The target was a bacterial aspartate dehydrogenase.

Target sequence: MSKFRIPKTNSVPYDSDKQIAVIKCSICTGEQVAGFKSKEDGHFTEVMLIRDAKDLEMFKKMYKVTEVKKEY

Starting nanobody, numbered sequentially rather than by an antibody scheme: DVQLVESGGGLVQAGGSLRLSCAASGFTFSDYSMYWGRQAPGKGREWVSFIRDDGSNTAYASSVKGRFTISRDNAKNTLYLQMNNLKPEDTALYYCAKIDLESDDYFDSWGQGTQVTVSS

A model of the two together, with the target as the first chain:
């Protein structure tokens, strides 16, 4: 069986010109959800729960995100 | 030796369902996050879904969110992908891969993949 190598970051996970990486934080539950908010209409697309540093690191590496802002 | 064996693909009509399996051996399956990827004719490889090593977190590509469900059984060293409401654009070779978060290079895929063909 031959090994395939697949880039960890795909070439088109988001468009930084049109979207902002955001963590939505729930005050009631303490849940954090990483996702992308459209600069054009403000729609938030949920991507994954963030429960620890490993989840955040995975989100940033998979989606080539360097900075993420928290929102409540 | 690391081995990943995908199965469960086939021909299905649009709106149908399939469940893919990925049998893992040759490494400590429960230590690694896993993912499903796919490659359609004329397109590059794209990731579909990933699941954390203990199954506590998942993520999906926007094109499949709400239709596909990734899961794992660490006691059986098996990764799953439940695919519902299949569309012709889901036609692809599906493969599983081991994720190494300590490396920024690539996912490792060791199987031949399993073909999913969705007819209209």
């Amino acid at each position: 069986m031959s090994k395939f190598r697949i880039p960890k970051t795909n070439s088109v996970p988001y468009d930084s010109d049109k979207q902002i990486a955001v963590i939505k934080c729930s005050i009631c539950t303490g849940e954090q959800v990483a996702g992308f908010k459209s600069k054009e209409d403000g729609h938030f697309t949920e991507v994954m729960l963030i429960r620890d540093a490993k989840d955040l690191e995975m989100f940033k590496k998979m989606y080539k995100v360097t900075e993420v802002k928290k929102e409540y | 030796d690391v081995q990943l064996v995908e199965s469960g693909g086939g021909l299905v009509q649009a709106g149908g369902s399939l469940r893919l399996s990925c049998a893992a051996s040759g490494f400590t399956f429960s230590d690694y996050s896993m993912y499903w990827g796919r490659q359609a004719p004329g397109k590059g490889r794209e990731w579909v879904s990933f699941i954390r090593d203990d199954g506590s977190n998942t993520a999906y590509a926007s094109s499949v969110k709400g239709r596909f469900t990734i899961s794992r059984d660490n006691a059986k060293n098996t990764l799953y992908l439940q695919m519902n409401n299949l569309k012709p654009e889901d036609t692809a070779l599906y493969y599983c891969a081991k994720i190494d978060l300590e490396s920024d290079d690539y996912f490792d895929s060791w199987g031949q993949g399993t073909q999913v063909t969705v007819s209209s």

All structures and outcomes here were computed, not measured, and real binding may differ.

The first trial combined N57L and D100R. The binder's Asn57, in CDR2, hydrogen-bonded to the target's Asp55 and Leu49 backbone, while Asp100, in CDR3, bonded through its backbone to target Lys8. In this variant, predicted recognition of the target was poorer than for the starting design, which remained the incumbent. No reliable pose emerged. Leucine cannot make asparagine's side-chain hydrogen bonds, but either mutation could have been responsible.

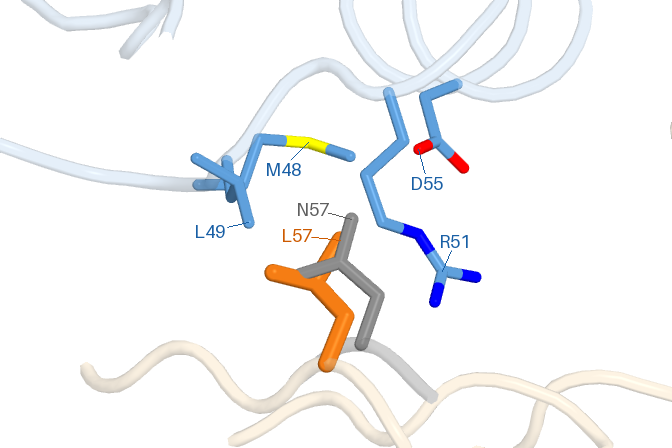
N57L, with the old side chain gray, the new one orange, and target Met48, Leu49, Arg51 and Asp55 blue. Here and below, any dashes link polar atoms that lie close in one sampled model; some don't hold up in repeat predictions, and the text doesn't count them.

Trial 2 paired S56Y with D104Q. Ser56 in CDR2 hydrogen-bonded to target Arg51, and Asp104 in CDR3 grazed target Lys8. Modeling suggested that the binder lost affinity. It could not be placed with confidence, so the cause stayed unclear.

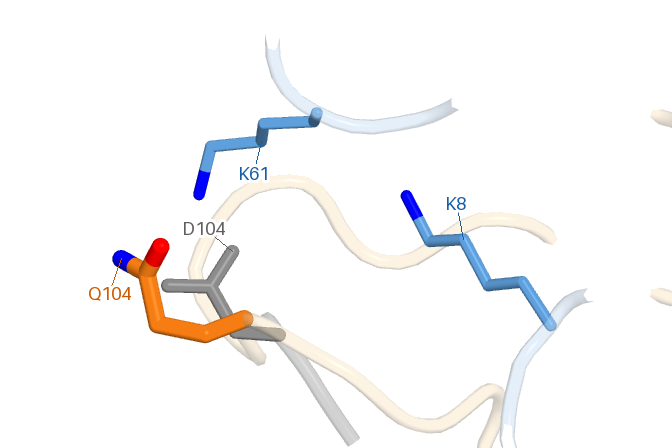
D104Q beside target Lys8 and Lys61.

Trial 3 introduced D104E and F107H in CDR3. Asp104 brushed target Lys8, whereas Phe107 lay against target Lys8 and Met62 and shared a backbone hydrogen bond with Ile6. With both introduced, we saw roughly steady predicted binding, and neither was kept. Glu104 had no lasting contact and His107 only skimmed target Ile6. New packing elsewhere, including binder Ile99 against target Lys61, may have compensated.

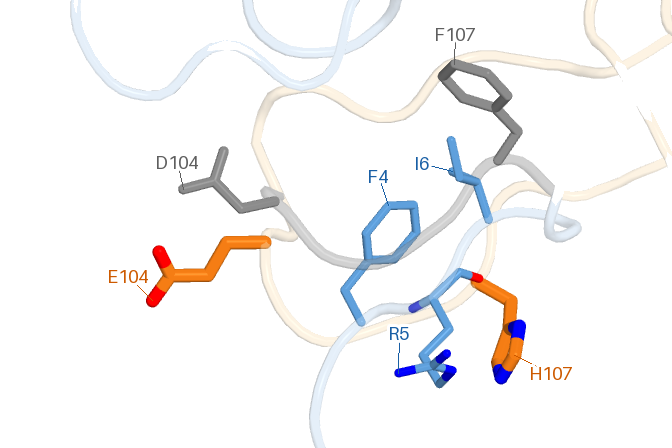
F107H and D104E near target Phe4, Arg5 and Ile6, with the old binder laid onto the new pose.

Trial 4 tested F50N and E102R. Phe50 in CDR2 rested on the target's Met48 and Met58, while Glu102 in CDR3 had no stable partner. The computed verdict was an impaired binder. Its pose was uncertain, but a small polar amide would plausibly suit two greasy methionines less than an aromatic ring did. E102R may also have contributed.

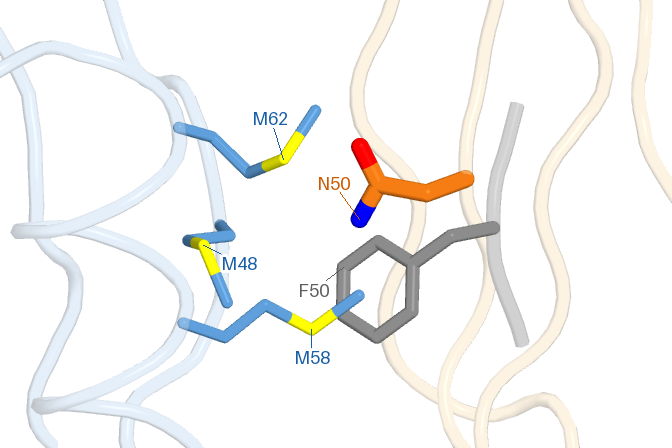
F50N with target Met48, Met58 and Met62.

Trial 5 made S56R alone, at the serine whose side chain and backbone both bonded to target Arg51. It yielded a binder predicted to grip about as firmly as the incumbent, which stayed. Arg56 retained only the backbone bond, suggesting that the serine hydroxyl was dispensable.

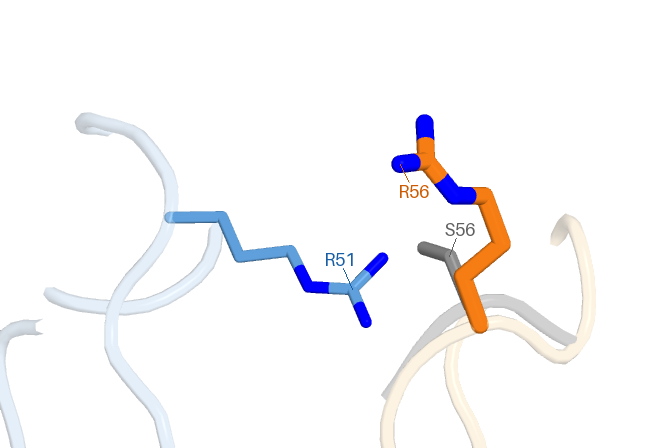
S56R beside target Arg51.

Trial 6 combined F50E and D100S, changing the ring against target Met48 and Met58 and the residue whose backbone bonded to target Lys8. Modeled recognition in this variant was poorer, and no trustworthy pose was found. Burying a charge among methionines is generally costly, although neither polar replacement of binder Phe50 had been tested alone.

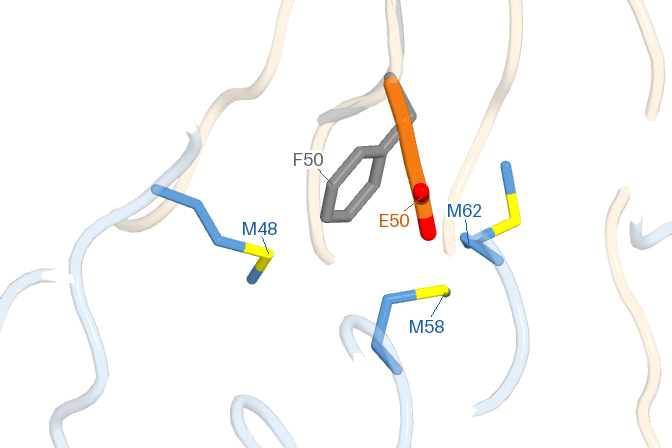
F50E with target Met48, Met58 and Met62, the variant laid onto the earlier design's pose.

Trial 7, F107W, enlarged the CDR3 residue that touched target Ile6, Lys8 and Met62. Modeling suggested that the binder retained its affinity, and the incumbent stood. Trp107 leaned on target Ile6, and framework Trp47 gained a hydrogen bond to the target's Met62 backbone. With histidine also tolerated, position 107 seemed permissive.

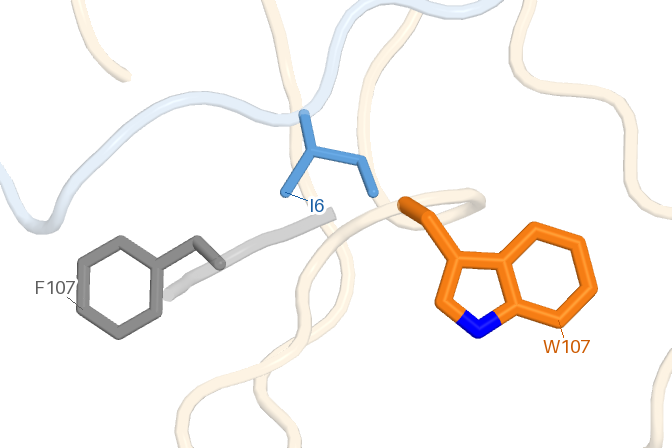
F107W beside target Ile6, with the old binder laid onto the new pose.

Trial 8, T58S, removed a methyl group from a CDR2 residue in glancing contact with target Val47 and Met48. On introducing it, we saw tighter predicted binding, and the variant became the incumbent. Ser58 made no persistent contact. Elsewhere, the binder's Asp100 backbone gained a bond to target Lys61, and its Asp108 lost a salt bridge to target Arg5. The local contacts did not explain the gain.

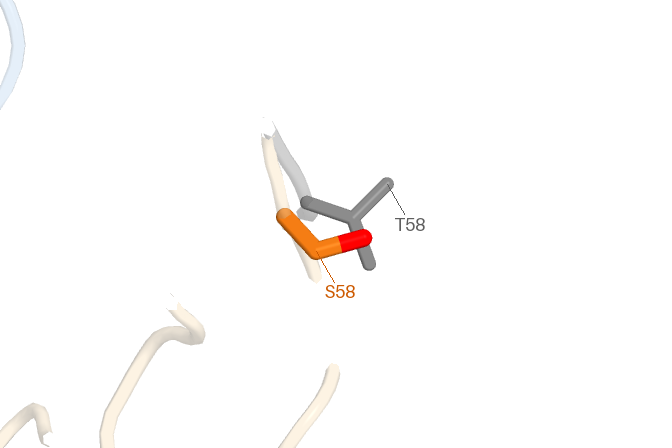
T58S, with no target residue close enough to draw.

Trial 9 added I99L and Y106Q in CDR3. Ile99 sat against target Met62, and Tyr106 lightly touched target Ile6, Pro7 and Lys61. The predicted verdict was an improved binder, and both mutations were carried forward. Leu99 still met target Met62, while Gln106 grazed target Ile6 and Lys8. Leucine's different branching may have fitted better, or shedding an underused ring may have helped; the trial could not separate the two.

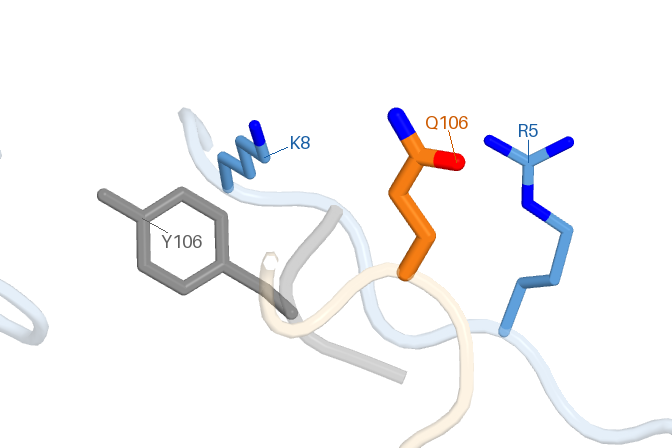
Y106Q near target Arg5 and Lys8, with the old binder laid onto the new pose.

Trial 10 made S103V, at a CDR3 serine that scarcely reached target Lys61. This yielded a binder expected to grip more firmly, and it became the incumbent. Val103 hydrogen-bonded to that lysine through its backbone, and framework Arg45, Trp47 and Tyr95 gained contacts with target Ser11, Pro13 and Asn10, respectively. Valine's branched side chain restricts backbone motion, so it may have held the loop in a favorable shape.

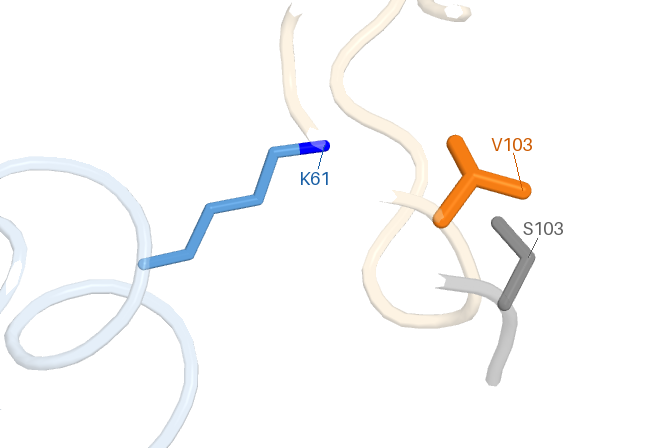
S103V beside target Lys61.

Trial 11 changed CDR1 with S33W and Y35L. Ser33 brushed target Met58, and Tyr35 pressed against target Met62. Predicted recognition in this variant was poorer. Trp33 reached target Met48, Lys54, Asp55 and Met58, but Leu35 hardly met Met62. The pose shifted, and framework contacts with target Asn10 and Ser11 were lost. The new packing apparently could not repay what was disturbed.

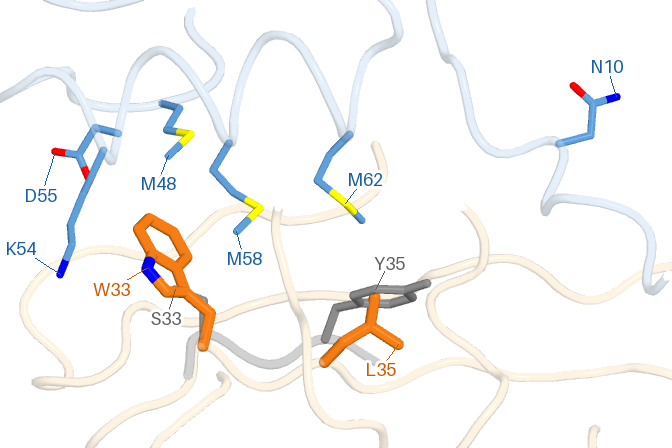
S33W and Y35L among target Asn10, Met48, Lys54, Asp55, Met58 and Met62.

Trial 12, N57E, replaced the asparagine bonded to the target's Asp55 and Leu49 backbone. Modeling suggested a loss of affinity. Glu57 kept the bond to Leu49 and lay against target Met48, but lost Asp55, and framework contacts with target Ser11 and Pro13 disappeared. A likely reason was that an amide can donate a hydrogen bond to aspartate, whereas another carboxylate repels it.

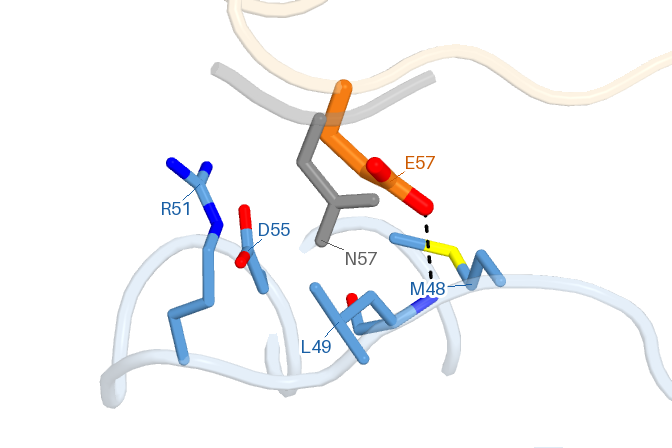
N57E with target Met48, Leu49, Arg51 and Asp55.

Trial 13 tested D100S alone, where the binder's backbone now bonded to target Lys61. With serine introduced, we saw looser computed binding. That bond survived, yet the pose moved and framework contacts with target Asn10 and Ser11 fell away. The aspartate side chain may have helped indirectly, by shaping CDR3.

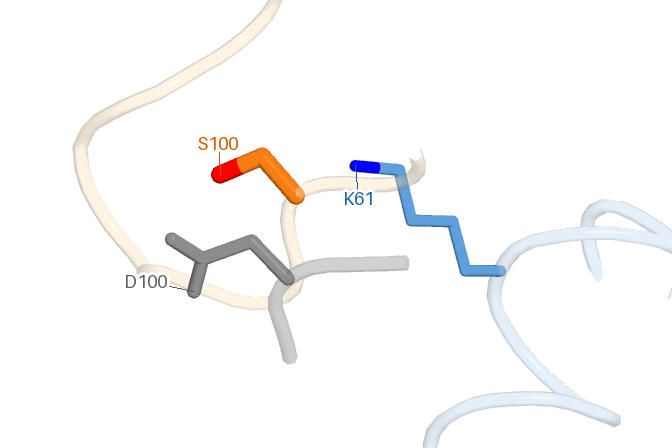
D100S beside target Lys61.

Trial 14 made D105Y in CDR3. Asp105 nestled against target Thr9 and Asn10, hydrogen-bonded to the latter, and formed a salt bridge with target Lys64. The modeled verdict was an impaired binder. Tyr105 rested on target Asn10 and Lys61 without those polar bonds, suggesting that bulk was no substitute for a well-placed carboxylate.

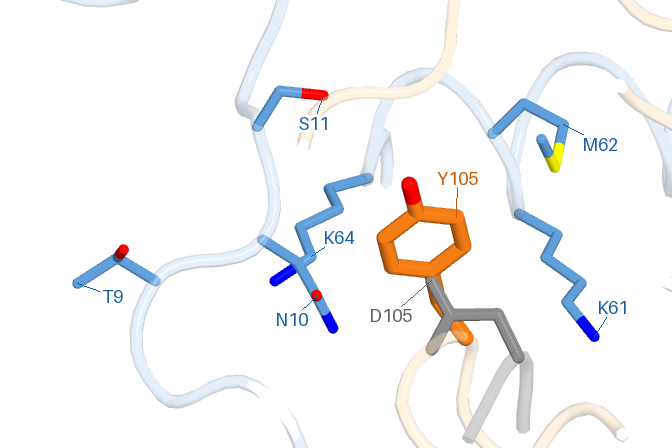
D105Y among target Thr9, Asn10, Ser11, Lys61, Met62 and Lys64.

Trial 15, D104E, lengthened the neighboring aspartate, which only skimmed target Lys61. The resulting binder was predicted to grip about as firmly as the incumbent and was not adopted. Glu104 made the same marginal contact, as might be expected when charge is conserved at an interface's edge.

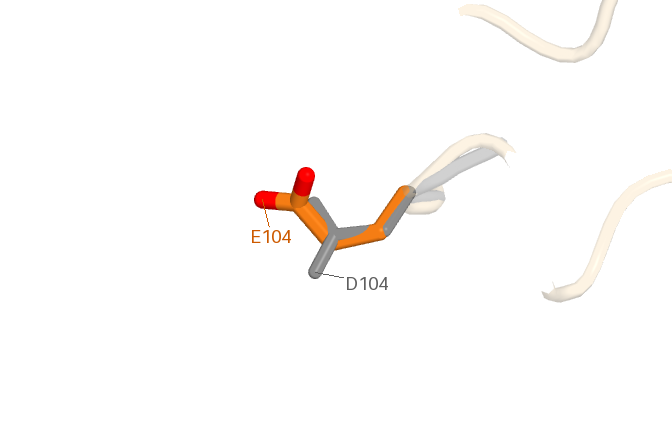
D104E, with no target residue near enough to show.

Trial 16 combined Y35F with D108S. Tyr35 lay on target Met62, and Asp108 in CDR3 now formed a salt bridge with target Lys61. In this variant, predicted recognition was far poorer. Phe35 preserved the packing, but Ser108 had no steady partner, and framework contacts with target Asn10 and Ser11 were lost. The broken salt bridge was a plausible cause, though the missing tyrosine hydroxyl could also have mattered.

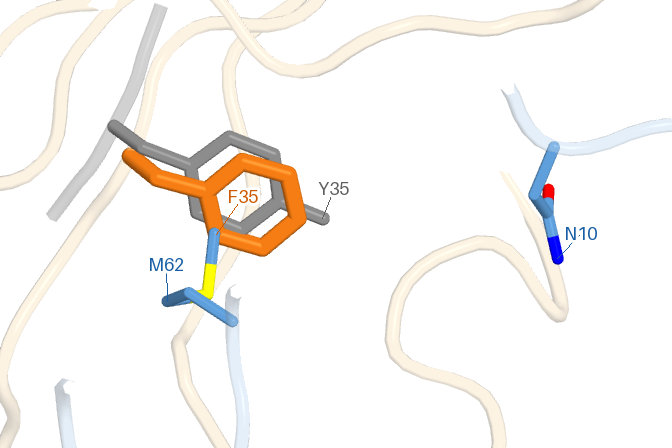
Y35F with target Asn10 and Met62.

Trial 17, D105Q, put a neutral amide in place of the carboxylate that engaged target Thr9, Asn10 and Lys64. Modeling indicated that the binder lost affinity. Gln105 gave up those partners and settled against target Lys61. Together with the tyrosine result, this suggested that the position needed aspartate's charge, its short reach, or both.

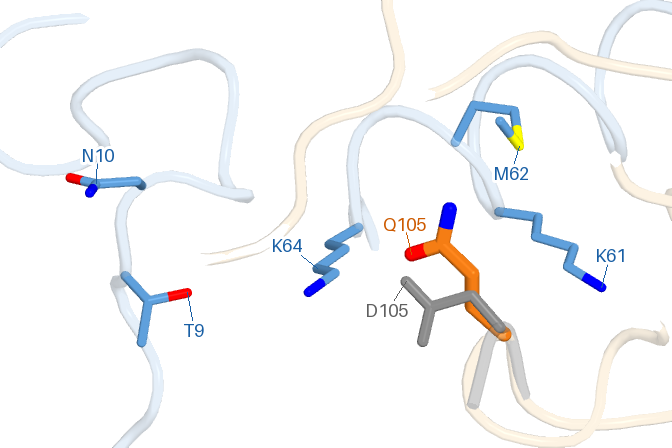
D105Q among target Thr9, Asn10, Lys61, Met62 and Lys64.

Trial 18 paired Y35V with D53S. Tyr35 contacted target Met62, and Asp53 in CDR2 formed a salt bridge with target Lys54. The pair yielded a binder expected to grip far less firmly than the incumbent. Val35 still touched the methionine and Ser53 hydrogen-bonded to the lysine, but the pose shifted and contacts with target Thr9, Asn10 and Ser11 were lost. Removing the ring, the charge or both could have been responsible.

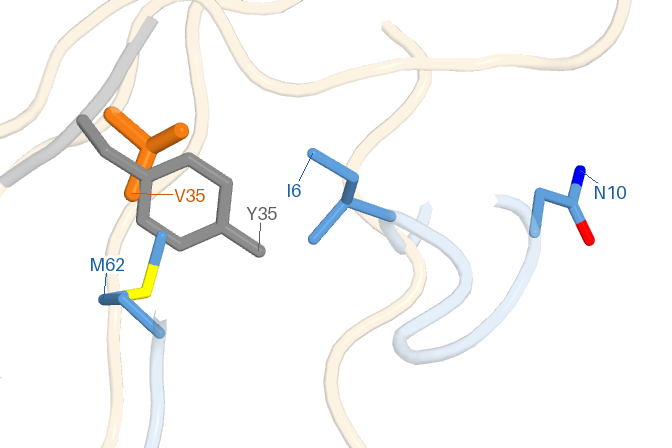
Y35V with target Ile6, Asn10 and Met62.

The best design overall came from trial 10 and carried T58S, I99L, S103V and Y106Q. It was predicted to bind far better than the starting nanobody, with moderate confidence in its interface.

Final sequence: DVQLVESGGGLVQAGGSLRLSCAASGFTFSDYSMYWGRQAPGKGREWVSFIRDDGSNSAYASSVKGRFTISRDNAKNTLYLQMNNLKPEDTALYYCAKLDLEVDDQFDSWGQGTQVTVSS

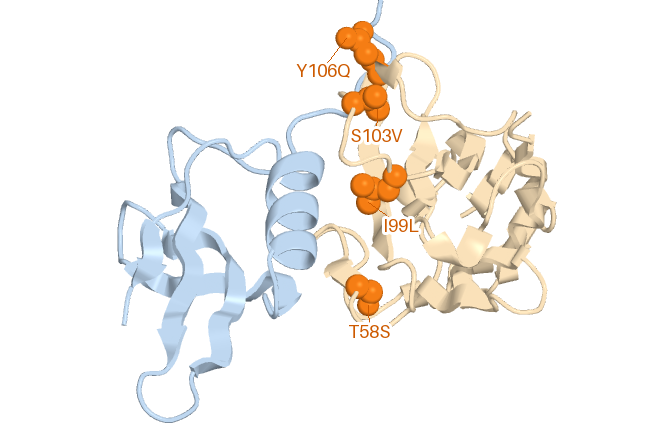
The whole final complex, with the target pale blue, the binder pale orange and the side chains that differ from the start as orange spheres.

The predictions favored a binder that covered the target's Met48, Met58, Met62 and Tyr63 with aromatic or aliphatic side chains, supplied by Tyr35, Trp47, Phe50, Leu99 and Leu101. Around that patch they favored complementary charges: binder Arg52 with target Asp52 and Asp55, and binder Asp53, Asp105 and Asp108 with target Lys54, Lys64 and Lys61, respectively. Single mutations gave the clearest support for the binder's Asn57 as a hydrogen-bond donor, its aspartates at 100 and 105, Ser58 and Val103. Binder positions 56, 104 and 107 tolerated some change.

The predictions argued against placing an acid opposite target Asp55 or removing the binder's Asp100 or Asp105. Less certainly, because the mutations came in pairs, they disfavored polar residues at binder position 50, bulk at 33, and replacing Tyr35, Asp53 or Asp108. They consistently preferred designs that preserved the framework's hold, through Arg45, Trp47 and Tyr95, on the target loop around Asn10 and Ser11, which weakened in every setback after trial 10.